Q: What surface does this 68-residue minibinder cover on its target, an AGE family epimerase/isomerase from Gluconobacter?

Target: MEEADALITLGLERMIQSDTGLLLEKFDSRWEHVEPIGENRVEPGHLFEYSWLFSEYLRFNSGSQRHITIKQASDRLFDLGLAYGVSKGFVRDAIHDDGTQKENSILIWPQTKLCRVLLQR

Starting binder: SRKRLLAYGLIMAIVRDLLDPADKDKLRLTVEDDNTVTINDDITVTIDADGDTYTFTVGGETYTVTVN

Computed backbone of the complex, before any changes:
């Protein structure tokens, strides 16, 4: 339980970019993004993974005082993942935080993360 | 569609486990056409959809998933 709370807090307070709602991948020692907005790496597989994690946390912590905030973050990560992170039925490797494609490759692991969050919703 | 995305995710999870690679998360997909995906330019997965039932072939074996 305490480990789950720490992950939620890390996601909400550090990893999610307030301007876009996107979960970023790289930070400096002060938890600042390492590029200007529009140039930072976003991995759609992690958008779906954290959307799933936030929703699972709420299932097991229905009385959380942060319930609305966590729910909104989960829904936004999912919506952004679908809007910008899926092409031809497959989850993209990486996009920029402006929604444009960063990597042309498709990896197998993000496909399973989309599947899992779809089953949950 | 939601069902297609779900089916593809389930198929890829099964294929990953069947291959049991040293680095499961680094397998790369190349979409060859509407029903064929190649993994690491080596292993071919063919996928055929018939309604809610998806049949896929990998390594000479055939498997089926059904999504609701």

A: A largely hydrophobic patch of helices and loops. The binder's first helix lies across target residues including F90, I108, C115 and L118, while binder L27 and L29 form backbone hydrogen bonds with target I108 and I106. All structures and binding effects here are computed, not measured, and may be mistaken.

Q: A13I, R16K and V37A in the binder: good idea or bad idea?

A: Bad idea; predicted binding drops sharply. Originally, helix residues A13 and R16 touch target T112 and I108 respectively, and V37, on the second strand, meets target F90. This design has no reliable placement, so crowding by the larger isoleucine is only a guess.

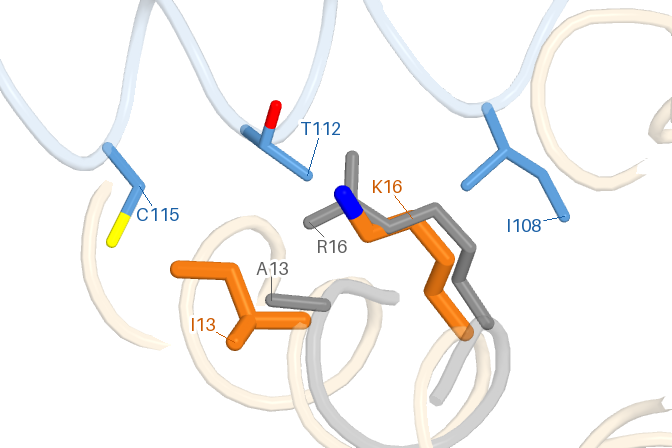
R16K and A13I beside target I108, T112 and C115, with old side chains gray, new ones orange and target residues blue. Dashes in these pictures mark polar contacts in a single prediction; only those that persist from model to model count as bonds in the text.

Q: Pick the word for binding with R2E, M12V and L29V: stronger or weaker?

A: Much weaker, as modelled, with no dependable pose. In the starting helix, R2 hydrogen-bonds to the backbone of target L118 and M12 meets target I108 and Q111. L29, on the first strand, sits among target F90, I106, I108 and Q111. Valines may fall short of these surfaces.

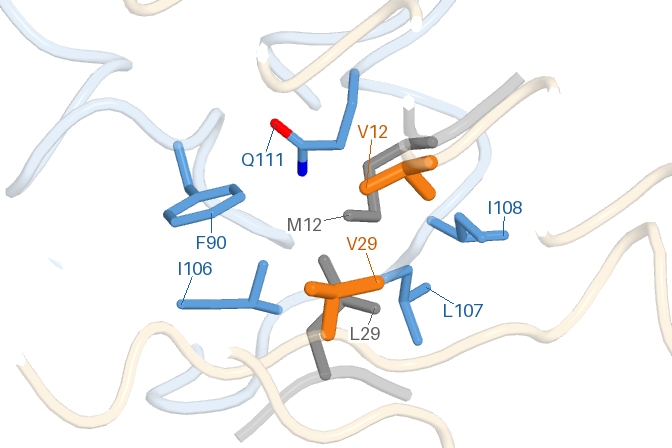
L29V and M12V, laid onto the earlier pose, near target F90, I106, I108 and Q111.

Q: Do Y8Q, M12V and K26R make a weaker binder?

A: Yes, far weaker in the prediction, and its position is uncertain. Helix residue Y8 normally rests on target G89 and F90, while loop residue K26 only grazes target L107. Losing the ring and shortening M12 plausibly removes too much nonpolar surface.

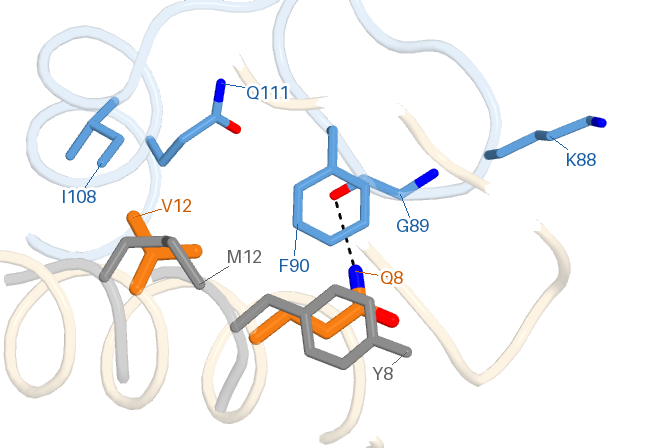
M12V and Y8Q near target G89, F90, I108 and Q111.

Q: Say the binder carries L5T, L29I and V31A. Gain, loss or no real change?

A: A predicted loss, without a clear binding arrangement. Helix residue L5 ordinarily contacts target G89 and L114, and strand residues L29 and V31 share target F90. Threonine and alanine offer less hydrophobic bulk, which may be the cost.

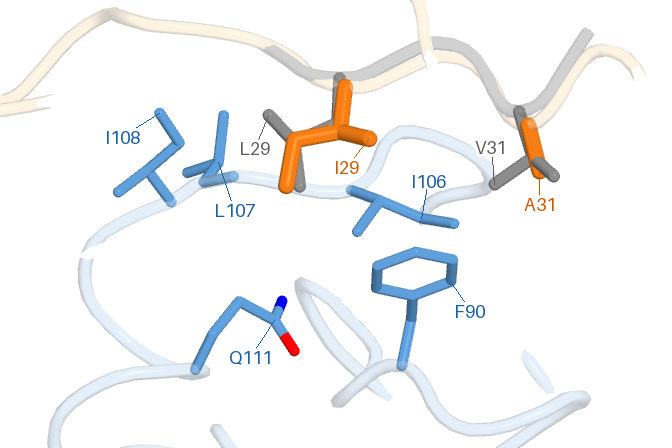
L29I and V31A near target F90, I106 and I108.

Q: Choose one label for R4K, L29K and V31T: beneficial, detrimental or neutral.

A: Strongly detrimental, by prediction, with no trustworthy pose. Helix residue R4 only brushes target K88 and G89. The likelier trouble is putting a charge and a hydroxyl where L29 and V31 cover target F90.

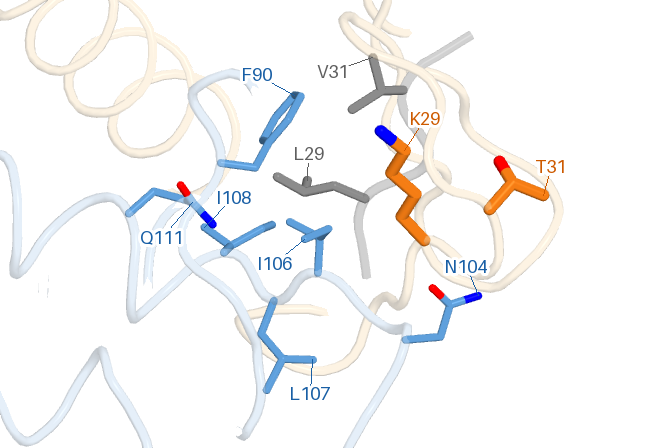
L29K and V31T near target F90, I106 and I108.

Q: Are D25K, L27Q and L29I a good or bad idea?

A: Neither; predicted binding holds steady, and the start remains the best design so far. In the binder's loop, K25 loses D25's contact with target W109, but Q27 keeps the packing and backbone hydrogen bond with target I108. I29 preserves leucine's contacts, and binder I39 gains one with target I108.

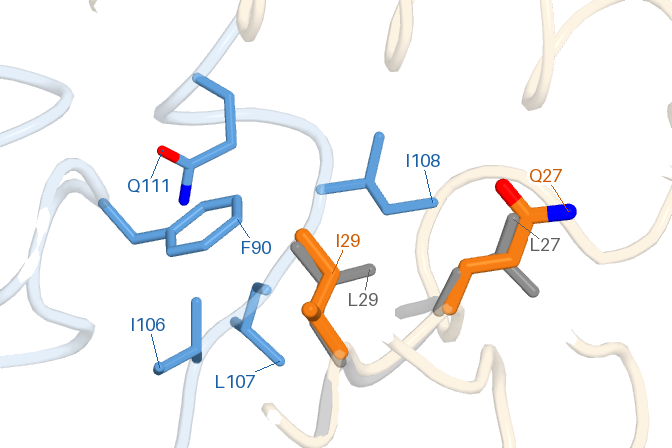
L29I and L27Q near target F90, I106 and I108.

Q: Stronger or weaker with G9A, D17E and P21E?

A: Stronger, as computed, and all three swaps carry forward. In the helix, G9 hardly reaches the target, whereas A9 sits against target L114 and C115. Its methyl may fill a gap and steady the helix, though no design isolates it. Positions 17 (helix) and 21 (loop) make no lasting contact before or after. Binder R2 loses its hydrogen bond to target L118, and binder M12 its contact with target I108.

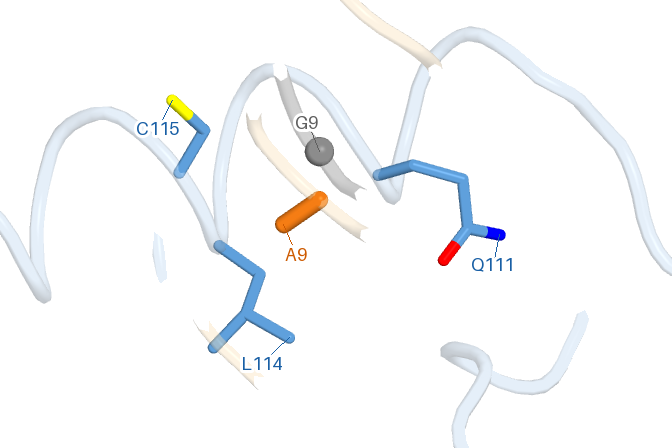
G9A near target Q111, L114 and C115.

Q: Would L5I, L10F and V37S weaken this new design?

A: Yes, greatly, in a prediction that finds no settled pose. In the best design so far, L5 touches target G89, L114 and L118, L10 meets target C115, and V37 meets target F90. Reshaping the helix face while making position 37 polar may spoil that fit.

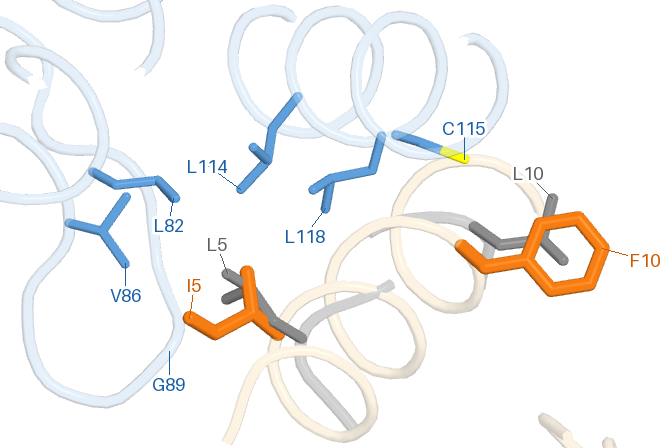
L5I and L10F near target G89, L114, C115 and L118.

Q: Suppose L5F, M12F and I39V go in. Gain, loss or no change?

A: A large modelled loss, with the placement unresolved. M12 now lies against target F90 and Q111, and I39, on the second strand, skims target I108. Rigid rings may not fit where L5 and M12 do.

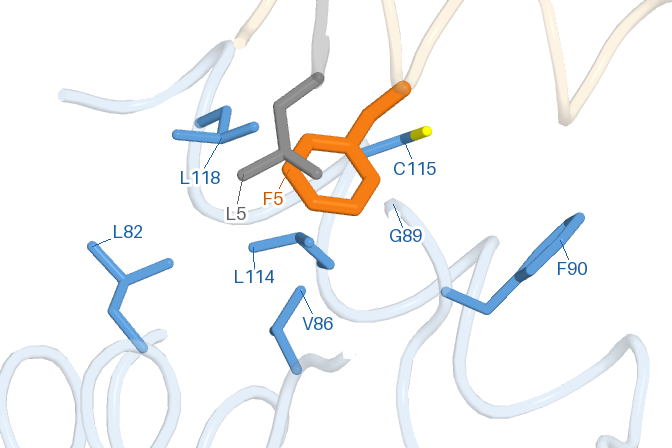
L5F near target G89, F90, L114 and L118.

Q: Which label suits R2K, L5Y and L27P: beneficial, detrimental or neutral?

A: Detrimental, heavily so in the prediction, and no convincing complex emerges. Beforehand, R2 leans on target F78 and L118, and L27 pairs its backbone with target I108. Proline lacks an amide hydrogen and could disturb that pairing, while tyrosine may crowd L5's site.

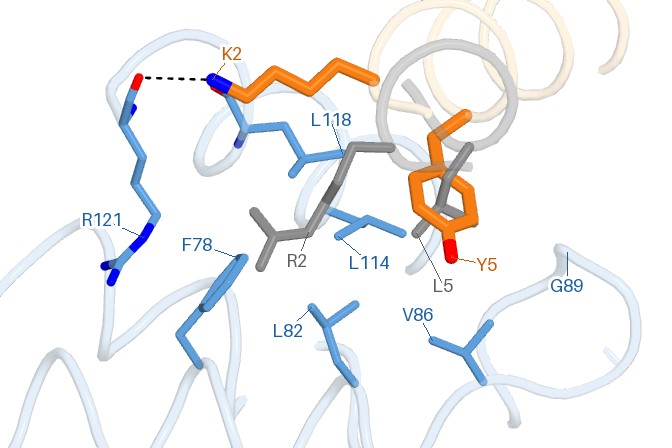
L5Y and R2K near target F78, G89, L114 and L118.

Q: A9M, E17D and G59L: good idea or bad?

A: Bad; expected affinity falls steeply, and the pose is unreliable. Neither E17 nor loop residue G59 has a steady target contact. That points tentatively to methionine being too long for A9's space against target L114 and C115.

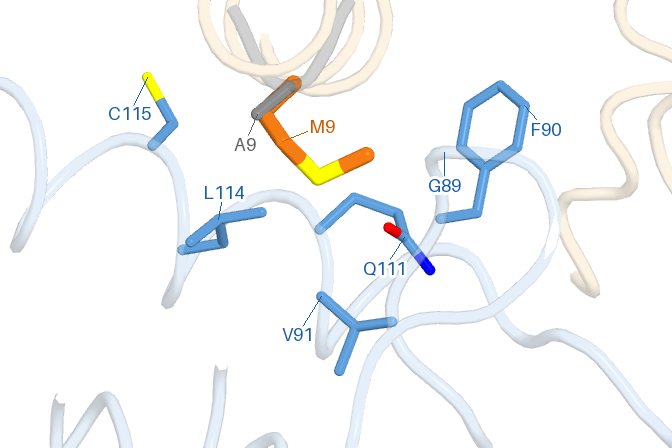
A9M, laid onto the earlier pose, near target F90, L114 and C115.

Q: Is binding stronger or weaker with R16Y, A22P and D33N?

A: Stronger, by prediction, making this the best design so far. R16 touches target I108, while Y16 spreads across target I108, W109 and T112. Binder A13 adds target C115, although binder D25 leaves target W109 and binder R28 loses its hydrogen bond to target S105. The ring's broader packing is a plausible cause, but positions 22 (loop) and 33 (strand), both off the interface, could help indirectly.

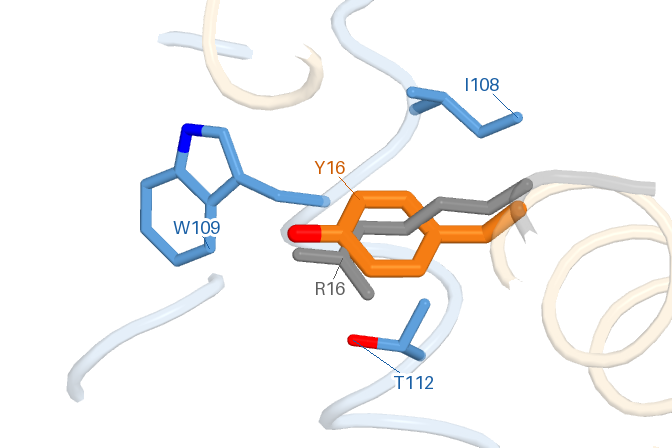
R16Y near target I108, W109 and T112.

Q: Might Y8R, A9G and L29R make it a weaker binder?

A: Yes, far weaker as modelled, with no secure placement. Arginines replace Y8 and L29 beside target F90, and glycine removes the methyl facing target L114 and C115. Charged groups probably suit this oily patch poorly.

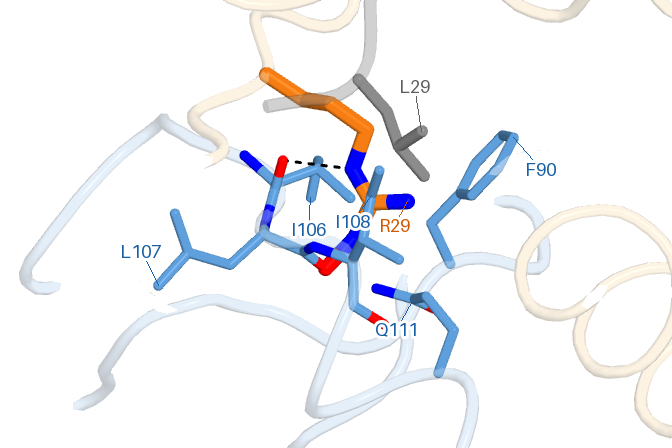
L29R near target F90, I106 and I108.

Q: With R2K, L5F and Y16F, is there a gain, a loss or no change?

A: A large predicted loss, leaving the pose in doubt. The swaps alter R2's contact with target F78, enlarge L5 beside target L114, and strip the hydroxyl from the ring on target W109. Their effects can't be separated, though L5F also appears in an earlier losing design.

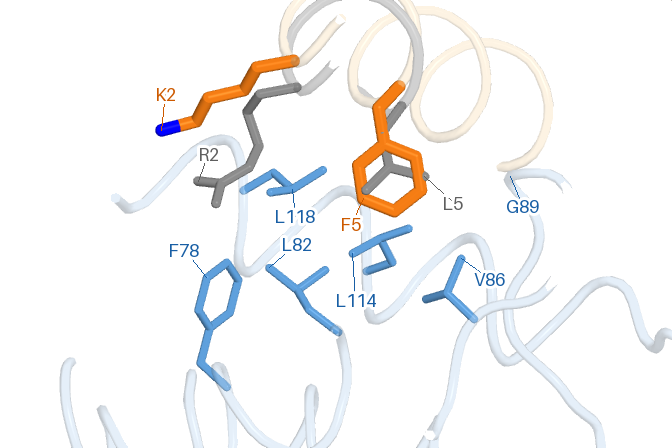
L5F and R2K near target F78, G89, L114 and L118.

Q: Beneficial, detrimental or neutral: L10M, Y16M and L29T?

A: Very detrimental, as computed, without a credible pose. Methionines replace L10 on target C115 and Y16 on target I108, W109 and T112. Their flexibility may cost packing, and threonine is probably too small and polar for L29's place by target F90.

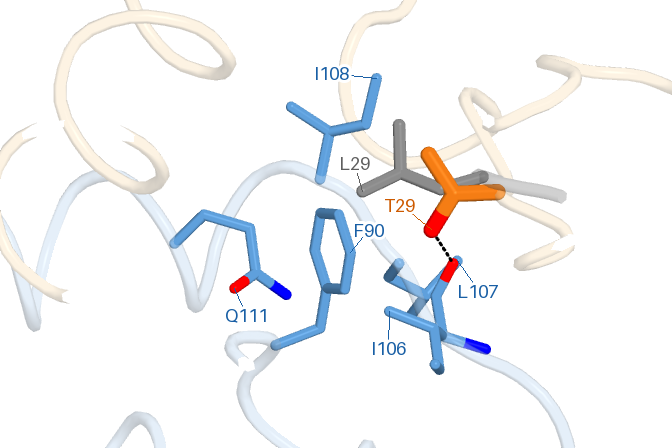
L29T near target F90, I106 and I108.

Q: How about T53I and Y54W, good idea or bad?

A: Good idea; predicted affinity rises, and both swaps are kept. These fourth-strand positions have no steady target contact before or after. Binder Y8 regains target G89, but the contacts don't really explain the improvement.

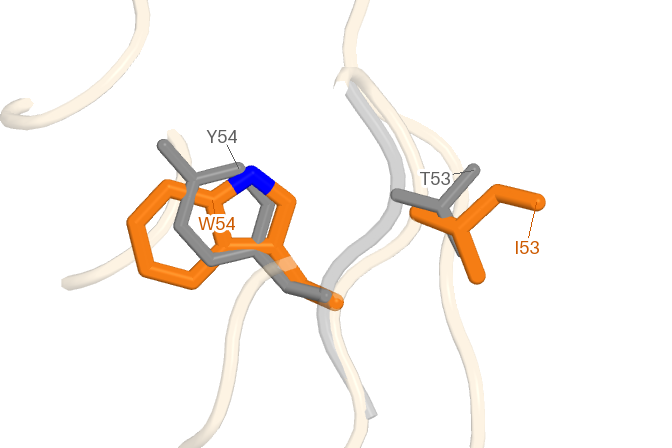
T53I and Y54W, with no target residue close enough to draw.

Q: Stronger or weaker for R2S, K26I and V37L?

A: Much weaker in the prediction, with no firm pose. In the best design so far, R2 rests on target L118 near the like-charged target R121, K26 grazes target L107, and V37 meets target F90. Serine would remove that repulsion, but lost reach or leucine's extra bulk may outweigh any relief.

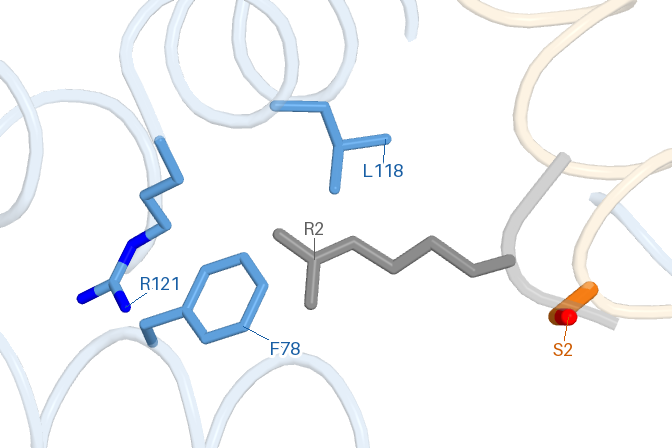
R2S near target F78, L118 and R121.

Q: Do R2L and R28K weaken the binder?

A: Yes, by a wide predicted margin. L2 only brushes target L82 and L118, whereas arginine lies against the latter. In the loop, K28 settles on target S105 and L107, which R28 scarcely reaches. Poorer packing at position 2 may matter, but these modest shifts don't explain so large a drop.

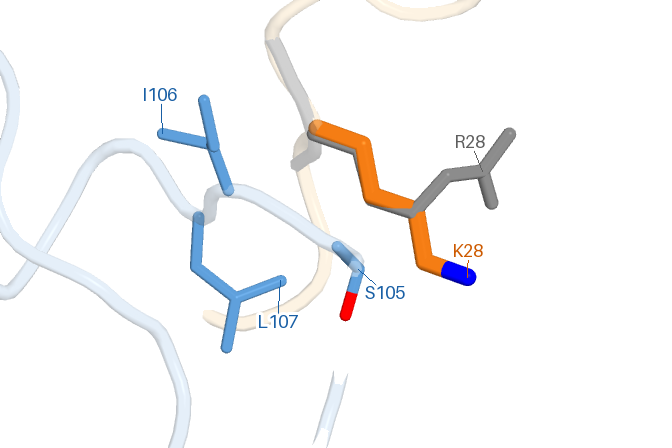
R28K near target S105, I106 and L107.

Q: Which design is best overall?

A: The one carrying G9A, R16Y, D17E, P21E, A22P, D33N, T53I and Y54W. It is predicted to bind far better than the start, with a confidently modelled interface.

Its sequence: SRKRLLAYALIMAIVYELLDEPDKDKLRLTVENDNTVTINDDITVTIDADGDIWTFTVGGETYTVTVN

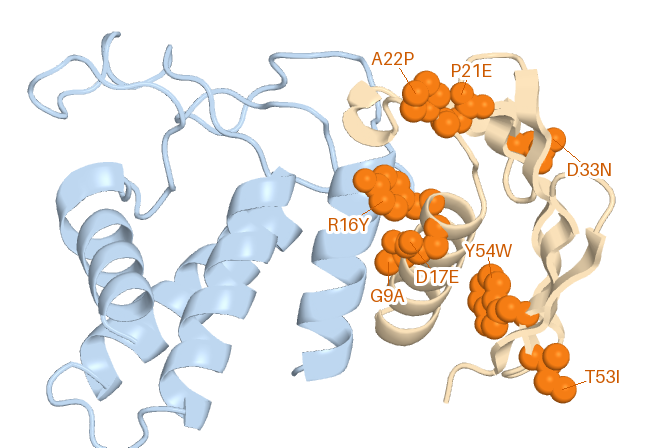
The whole final complex, with the target pale blue, the binder pale orange and side chains that differ from the start as orange spheres.

Q: What does this target want from a binder?

A: The predictions favor a closely fitted, mostly nonpolar helix face. That means leucines at binder positions 5, 6 and 10 along target L114, C115, L118 and L119, small alanines at 9 and 13 by target C115, Y8 and M12 on target F90, and tyrosine at 16 across target I108, W109 and T112.

Beside the helix, they favor backbone hydrogen bonds from binder 27 and 29 to target I108 and I106, with leucine or perhaps isoleucine at 29, and valines at 31 and 37 on target F90.

They disfavor designs that replace R2, put rings at 5, lengthen 9, place proline at 27, or bring polar or charged swaps around target F90. Because the swaps come in groups, each single-position preference remains an inference.